Student: The target is a bacterial PsbP C-terminal domain-containing protein: MIKNKIIQMGLIAMLGLGFYTAPARADWISHEGANVKLYVPDGWKQDVNGDGILVVNPQDESLMVMFWVIDGVDIKAVLDAFGPEFEKIVQDIQYQSEEPGEITINGMQAYYIQGTGQVEGEAADWEVAVIMADKPLIVVSIAQKGAFNRHEATLTKMVKSIKAAS

The starting binder is a nanobody: EVQLQASGGGLVQAGGSLRLSCAASRSISGFITMGWYRQAPGKQRELVASINYLGFEIYPDSVKGRFAISRDNAENTVYLQMNSLKPEDTAVYYCNTRGSGGEQFWGQGTQVTVSS

The two are predicted to dock like this:
């Protein structure tokens, strides 16, 4: 259920708490539900929880990126349903734009929205994307203030690596 | 605090090209997004192009395929290449940056006028 996934995101996204897994070596990893793979750089933690959410975060635990498949093909309906659940985790949400951006990642159409807010009273930056893989893949990033910029090179490499697994 | 200086506007015939520049008073590598907006008389300001820290570019349909945003972090400058200009592109163009936590900075505008 999307509600349970959002609650897990809120708990993991609390500033300074991070995701509690051991760092992994750099490697390609798969999200089998969406039939995609991505490159996770050396030193970043990774895990898949019981709901099929792939979670990655840097060693300093200043941000997290979560990946999971959403049911259905109506992206507007999914985003409309996601919004209220996201608001339970991120307070004082400010959107960068009123409409989602449209991009292409390795041949896959994607839509994204980004903005700011607060998580547990701390300023946060966030980004939500839907990648049109074999099944739509939702990607949620939540970061302490400044963390997206501190990890820009690594995030760029990881995000631009997302592609169909075959 | 960031100062943004937009330049490169002017008068151009339809079908022509212009390149706008936005120089920042400090490093642009610390921003989440950088972008260009425009405002025609009597209209609301609208996004024209943006580029984020990951290099993701956004264009509305009205300019897609004709405009290209780019950045040069070494020069602290964001560019807007505008090709195949139309009279409907006539507006004051503003550059904008948004930092972590949502702080925004706006440049003063540069006029673009496209004659038919």
């Amino acid at each position: 259920m999307i509600k349970n996934k959002i609650i897990q995101m809120g708990l993991i996204a609390m500033l300074g708490l991070g995701f509690y897994t051991a760092p992994a070596r750099a490697d390609w990893i798969s999200h089998e539900g969406a039939n995609v793979k991505l490159y996770v750089p050396d030193g970043w933690k990774q895990d898949v929880n019981g709901d099929g959410i792939l979670v990655v975060n840097p060693q300093d635990e200043s941000l997290m990126v979560m990946f999971w498949v959403i049911d259905g093909v109506d992206i507007k309906a999914v985003l409309d349903a996601f919004g209220p659940e996201f608001e339970k985790i991120v307070q004082d949400i400010q959107y960068q734009s009123e409409e989602p951006g449209e991009i292409t990642i390795n041949g896959m159409q994607a839509y994204y929205i980004q903005g700011t807010g607060q998580v547990e009273g701390e300023a946060a930056d966030w980004e939500v994307a839907v990648i049109m893989a074999d099944k739509p893949l939702i990607v949620v990033s939540i970061a302490q203030k400044g963390a997206f910029n501190r990890h820009e090179a690594t995030l760029t490499k990881m995000v631009k690596s997302i592609k169909a697994a075959s | 605090e960031v100062q943004l200086q937009a330049s490169g506007g002017g008068l151009v015939q339809a079908g022509g090209s212009l390149r706008l520049s936005c120089a920042a008073s400090r490093s642009i590598s610390g921003f989440i997004t950088m972008g260009w907006y425009r405002q025609a008389p009597g209209k609301q300001r609208e996004l024209v192009a943006s580029i984020n820290y990951l290099g993701f570019e956004i264009y509305p349909d009205s300019v897609k395929g004709r405009f290209a945003i780019s950045r040069d972090n070494a020069e602290n400058t964001v560019y807007l290449q505008m090709n195949s200009l139309k009279p409907e592109d006539t507006a004051v163009y503003y550059c904008n940056t948004r930092g972590s936590g949502g702080e925004q900075f706006w440049g003063q505008g540069t006029q673009v006028t496209v004659s038919s």

Where do they meet?

Tutor: Numbering each chain sequentially, without an antibody scheme, the binder's CDR2 covers target strand residues I103, Y112, Q114 and E127 and a helical stretch from F148 to V159. CDR1 reaches target Q96, F148 and N149, while CDR3 meets target D125, K145 and G146. All structures and binding outcomes here are predictions, with no experimental measurements behind them.

Student: The first candidate is R98->N, at a CDR3 arginine that only grazes target Q96. Should I worry about binding?

Tutor: No, predicted binding is about the same, so the start remains the working design. Asparagine also just grazes Q96, which suggests neither contributes much in this setting.

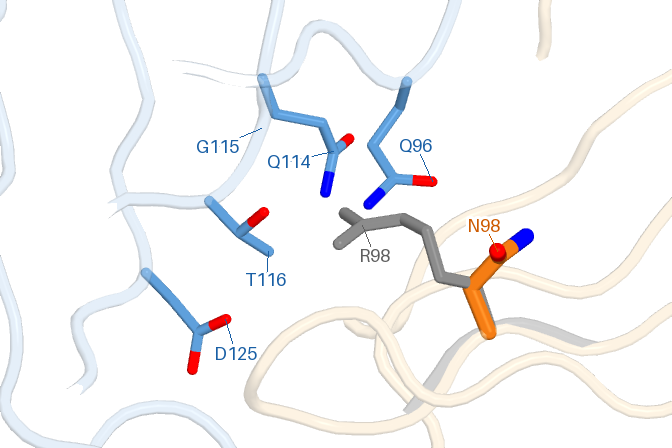
R98->N near target Q96, T116 and D125, with the old side chain gray, the new one orange and target residues blue. Dashes in these pictures mark polar contacts in a single prediction; some don't hold up in repeat predictions, and the text doesn't count them.

Student: L54->K changes a CDR2 leucine resting against target L155 and T156. Does it bind more poorly, as my colleague thinks?

Tutor: No, it is predicted to bind more strongly and becomes the working design. Lysine forms a salt bridge with target E127, hydrogen-bonds to Y112, lies against T156 and V159, and makes a backbone hydrogen bond to K160. Its long carbon chain probably preserves nonpolar contact while its charged tip complements the glutamate.

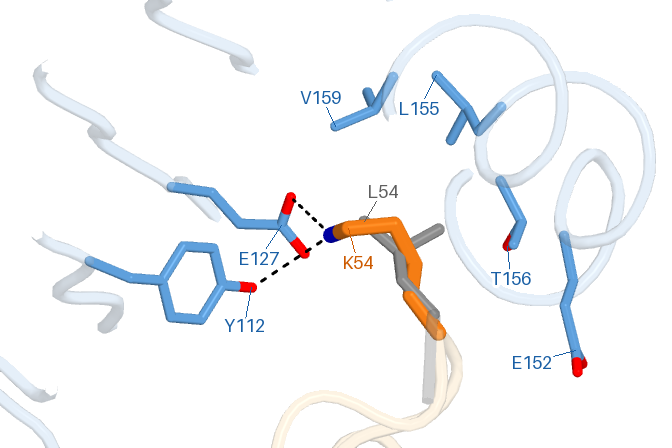
L54->K among target Y112, E127, T156 and V159.

Student: Is Y59->Q an upgrade? This CDR2 tyrosine has no lasting target contact.

Tutor: No, it's a sideways move in the model, and Y59 stays. Glutamine doesn't engage the target either.

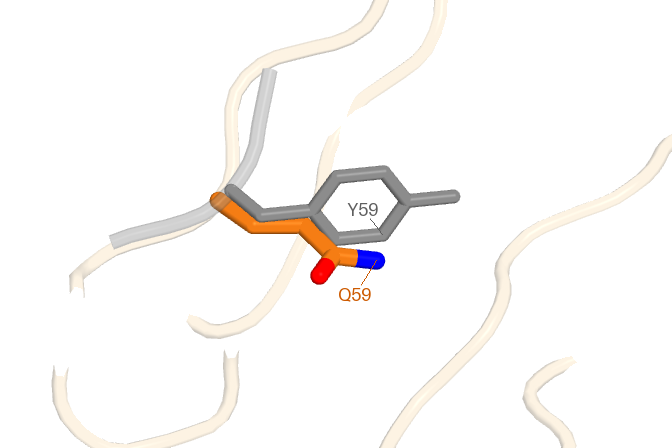
Y59->Q, with no target residue close enough to draw.

Student: Might F31->Q/Y53->N/G101->E wreck binding? Binder F31 and G101 make backbone hydrogen bonds to target N149 and D125, respectively. CDR2's Y53 hydrogen-bonds to target E127 and nestles against F148 and E152.

Tutor: Yes, binding is predicted to worsen greatly. The binder can't be placed reliably, and this candidate alone can't tell us which change is responsible.

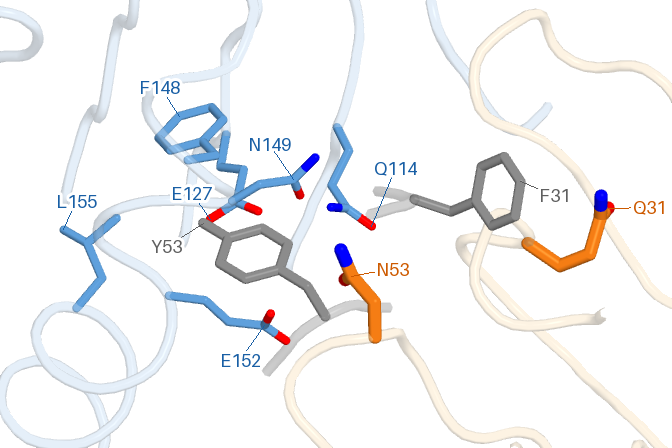
F31->Q/Y53->N near target E127, F148, N149 and E152.

Student: My colleague expects weaker binding from Y53->V alone, at that tyrosine contacting target E127, F148 and E152. Do you agree?

Tutor: Yes, predicted binding is far weaker, with no dependable bound arrangement. Valine is nonpolar, but it lacks the hydroxyl for E127 and is probably too short to replace the ring.

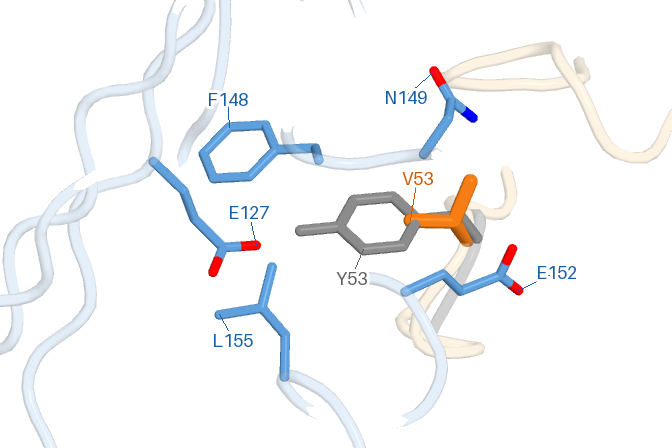
Y53->V beside target E127, F148 and E152.

Student: Is T33->N an improvement? This CDR1 threonine touches and hydrogen-bonds to target Q96.

Tutor: No, computed binding is comparable, so T33 stays. Asparagine still touches Q96 but hydrogen-bonds to target Q114 instead, and binder K54 loses contact with target V159. It looks like a roughly even trade.

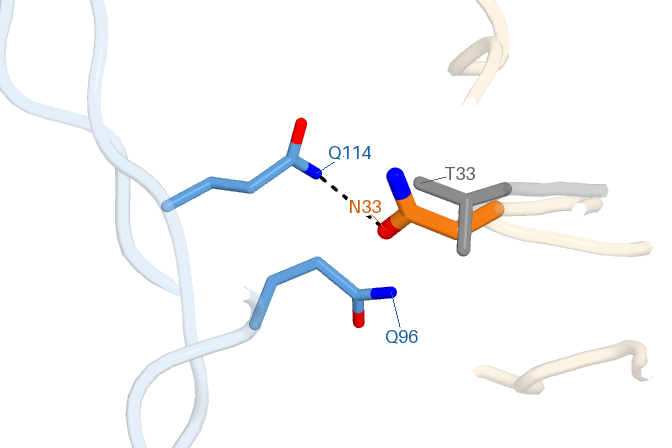
T33->N beside target Q96 and Q114.

Student: Should G101->H worry me? That CDR3 glycine bonds through its backbone to target D125.

Tutor: Yes, binding is expected to fall sharply. No trustworthy placement emerges; a ring may be hard to fit where there was no side chain.

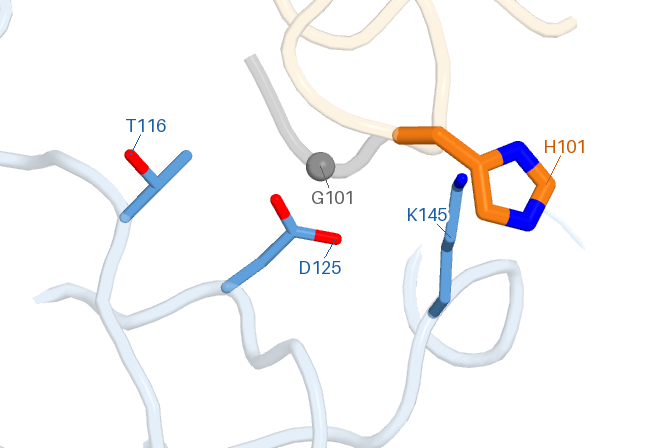
G101->H laid onto the working design's pose, near target T116, D125 and K145.

Student: G101->Y replaces the same glycine next to target D125. Is my colleague justified in expecting poorer binding?

Tutor: Yes, the prediction is far poorer, again without a settled complex. Ring bulk may crowd the target or distort the loop.

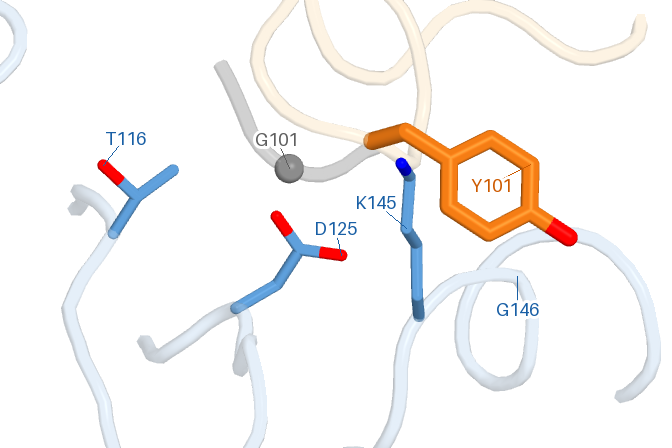
G101->Y laid onto the working design's pose, near target T116, D125, K145 and G146.

Student: Is Y53->F/G99->Q/G101->Y an upgrade? Binder Y53 and G101 hydrogen-bond to target E127 and D125, respectively, and CDR3's G99 just brushes D125.

Tutor: No, it's a large predicted downgrade. F53 contacts target F148, E152 and L155 but cannot hydrogen-bond to E127. Q99 finds no steady partner, while Y101 keeps the backbone bond and touches target T116 and A123. Binder F31 and N52 lose their bonds to target N149 and Q114. The missing hydroxyl may matter, but G101->Y is damaging by itself.

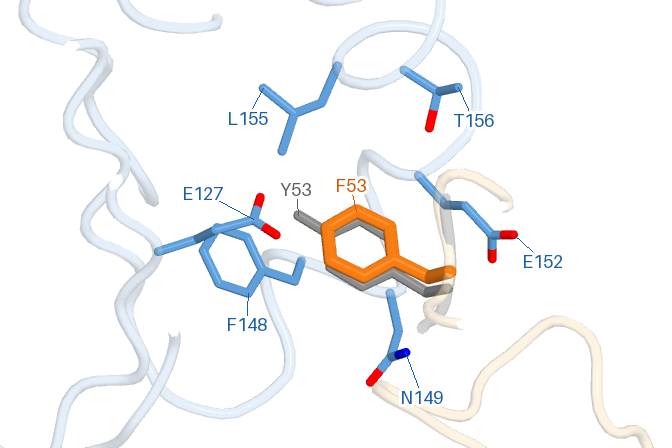
Y53->F among target E127, F148, E152 and L155.

Student: Could F31->H/I58->L/S100->A spoil binding? Binder F31 has its backbone bond to target N149, and CDR2's I58 touches the target's own G101. CDR3's S100 hydrogen-bonds to target D125 and the G146 backbone, and touches K145.

Tutor: Yes, modelled binding is much worse, and no convincing complex forms. Losing the serine hydroxyl is a plausible cause, but none of these changes is tested alone.

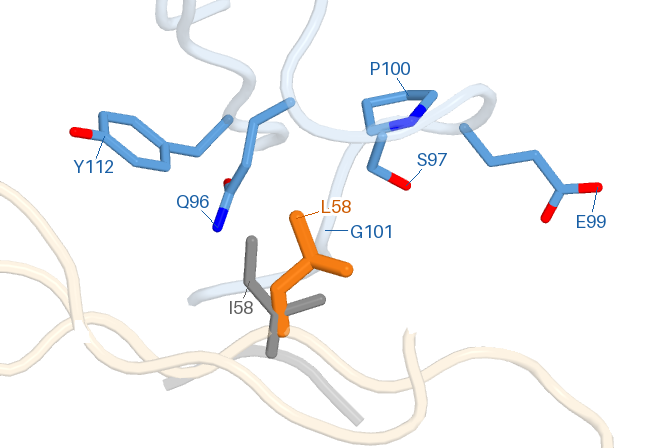
I58->L near target P100, G101 and Y112.

Student: G102->T changes a CDR3 glycine that skims target T116 and D125. My colleague suspects weaker binding. Is that so?

Tutor: Yes, it is predicted to be weaker, so glycine stays. Threonine makes no lasting contact, and binder I32 loses target F148. The loop may need glycine's flexibility.

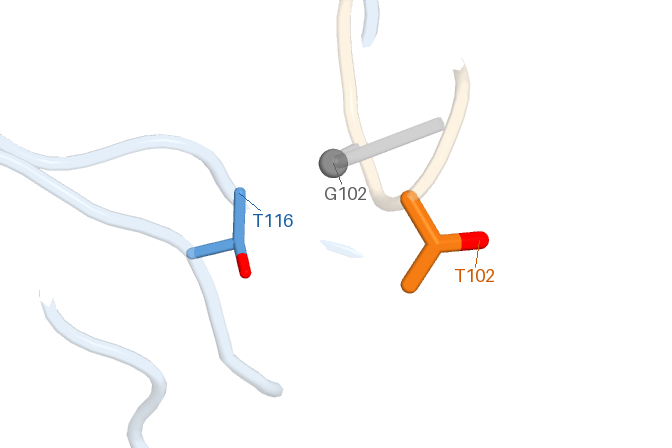
G102->T near target T116.

Student: Is T33->W/G99->D/G101->D a step up? Binder T33 hydrogen-bonds to target Q96, while binder G99 grazes target D125 and binder G101 has its backbone bond there.

Tutor: Yes, it's a predicted upgrade, and all three changes join the working design. W33 lies against target Q96 and Q114, D99 has no steady contact, and D101 only brushes target K145 and G146. Binder framework residues Y37, L47 and D61 gain contacts with target Q96, S97 and E99, respectively. Meanwhile binder F31 loses target N149, and S100 loses target D125 and K145. The broad tryptophan ring and added framework contact may outweigh those losses, though no single change can be credited.

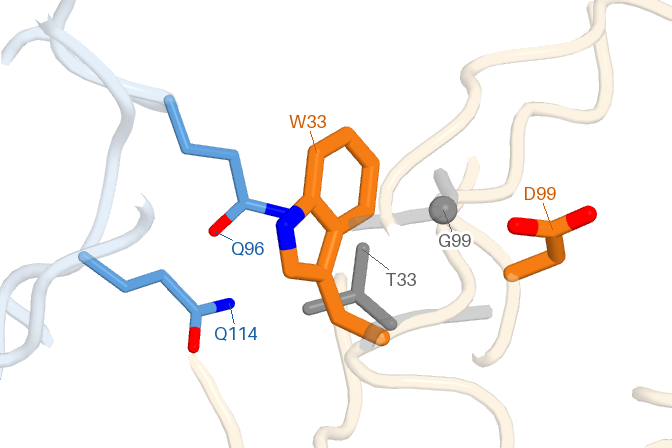
T33->W/G99->D, with target Q96 and Q114.

Student: Should I worry about R98->N on this background? Binder R98 now touches target T116 and forms a salt bridge with D125, close to the positive K145.

Tutor: No, it is expected to enhance binding, and it is carried forward. N98 hydrogen-bonds to target D125. Binder G102 gains a backbone bond to target K145, although binder E103 loses its salt bridge there. A neutral side chain probably relieves repulsion from K145 while still engaging D125. The same change made little difference earlier, when the arginine hardly met the target.

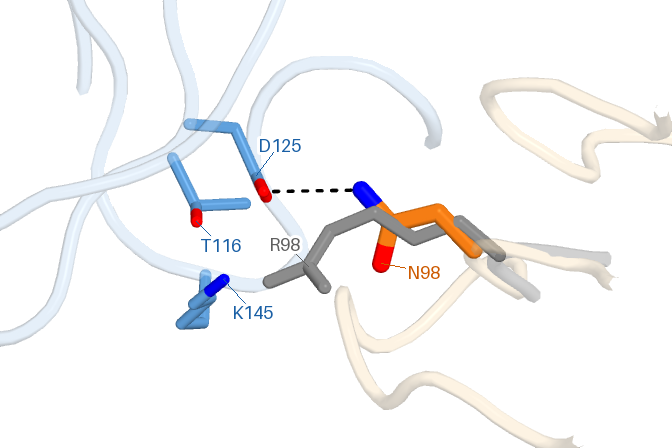
R98->N among target T116, D125 and K145.

Student: My colleague thinks I32->V/Y53->V/S100->T weakens binding. Binder I32 touches target D125 and F148, Y53 meets target E127, F148, E152 and L155, and S100 touches target N149. Your opinion?

Tutor: The prediction agrees: binding is far weaker, with no reliable placement. Y53->V was very harmful alone and could suffice, so we learn little about the other two.

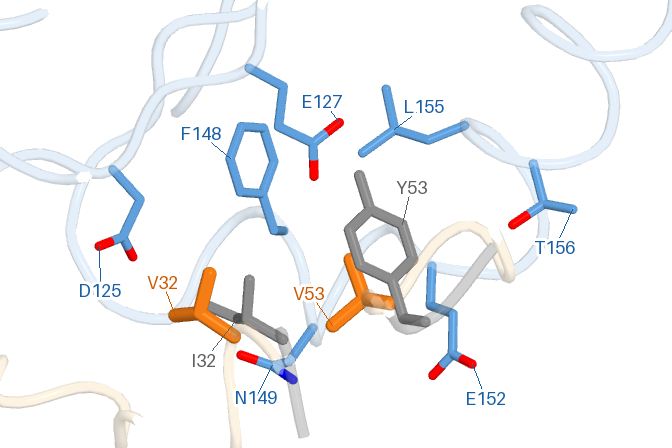
I32->V/Y53->V near target D125, E127, F148 and L155.

Student: Is Y53->D an upgrade, at the tyrosine bonded to target E127 and lying against F148, E152 and L155?

Tutor: No, it's a steep predicted downgrade, and the binder finds no clear position. Aspartate removes the ring and would likely put negative charge near target E127 and E152.

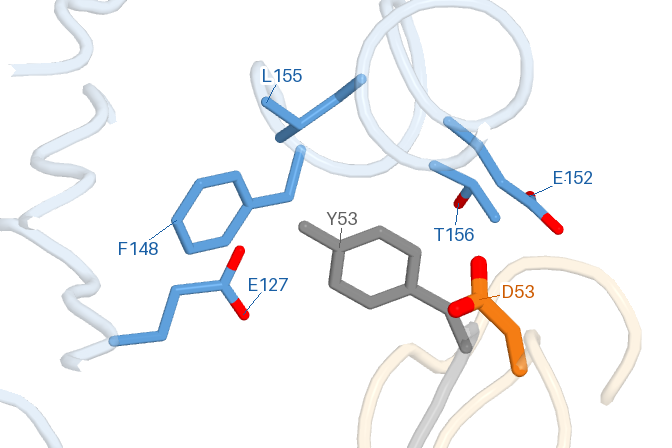
Y53->D laid onto the working design's pose, near target E127, F148 and E152.

Student: Might K54->L/E57->Y/G102->K hurt? Binder K54 pairs with target E127 and contacts T156, V159 and K160. CDR2's E57 skims target G101, E102 and I103, and binder G102 has its backbone bond to target K145.

Tutor: Yes, binding is predicted to worsen, so these changes are dropped. L54 retains only target T156, Y57 makes just glancing contact, and K102 keeps the backbone bond. Binder N98 and D99 gain bonds to target K145, but I32 loses target D125 and F56 loses target K160. The lost salt bridge is a likely contributor, given the earlier benefit of L54->K alone.

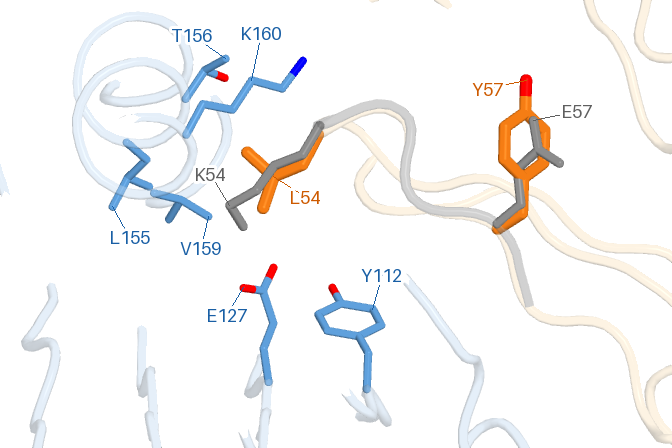
K54->L/E57->Y, with target Y112, E127, T156 and V159.

Student: Which design comes out best?

Tutor: The one carrying T33->W/L54->K/R98->N/G99->D/G101->D, predicted to bind far better than the start, with a confidently modelled interface: EVQLQASGGGLVQAGGSLRLSCAASRSISGFIWMGWYRQAPGKQRELVASINYKGFEIYPDSVKGRFAISRDNAENTVYLQMNSLKPEDTAVYYCNTNDSDGEQFWGQGTQVTVSS

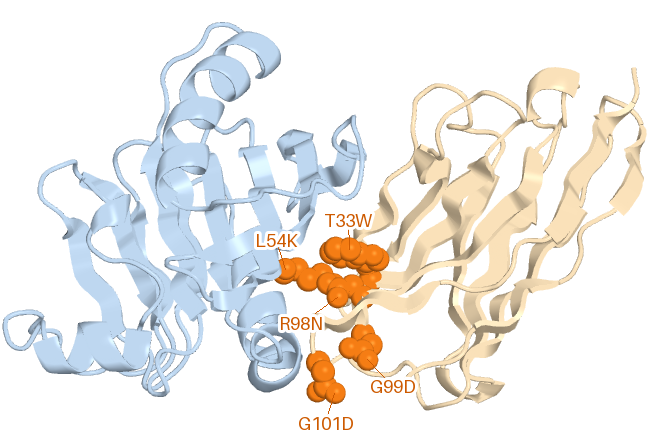
The final complex, with the target pale blue, the binder pale orange and side chains that differ from the start as orange spheres.

Student: So what does this target want from a binder?

Tutor: The predictions favor a CDR2 that engages target E127 while covering the neighboring helical surface: tyrosine at 53, offering a ring and hydroxyl, and lysine at 54, offering reach and positive charge. Binder F56 adds aromatic contact with target I103, Y112 and V159, and framework K64 pairs with target E102, though neither is varied.

They also favor binder W33 against target Q96 and Q114 together with D99 and D101, supported only as a set. In that setting, a neutral hydrogen-bonding residue at binder position 98 suits target D125 and K145 better than arginine. On the binder, they argue against small or acidic replacements for Y53, bulky rings at 101 and threonine in place of G102.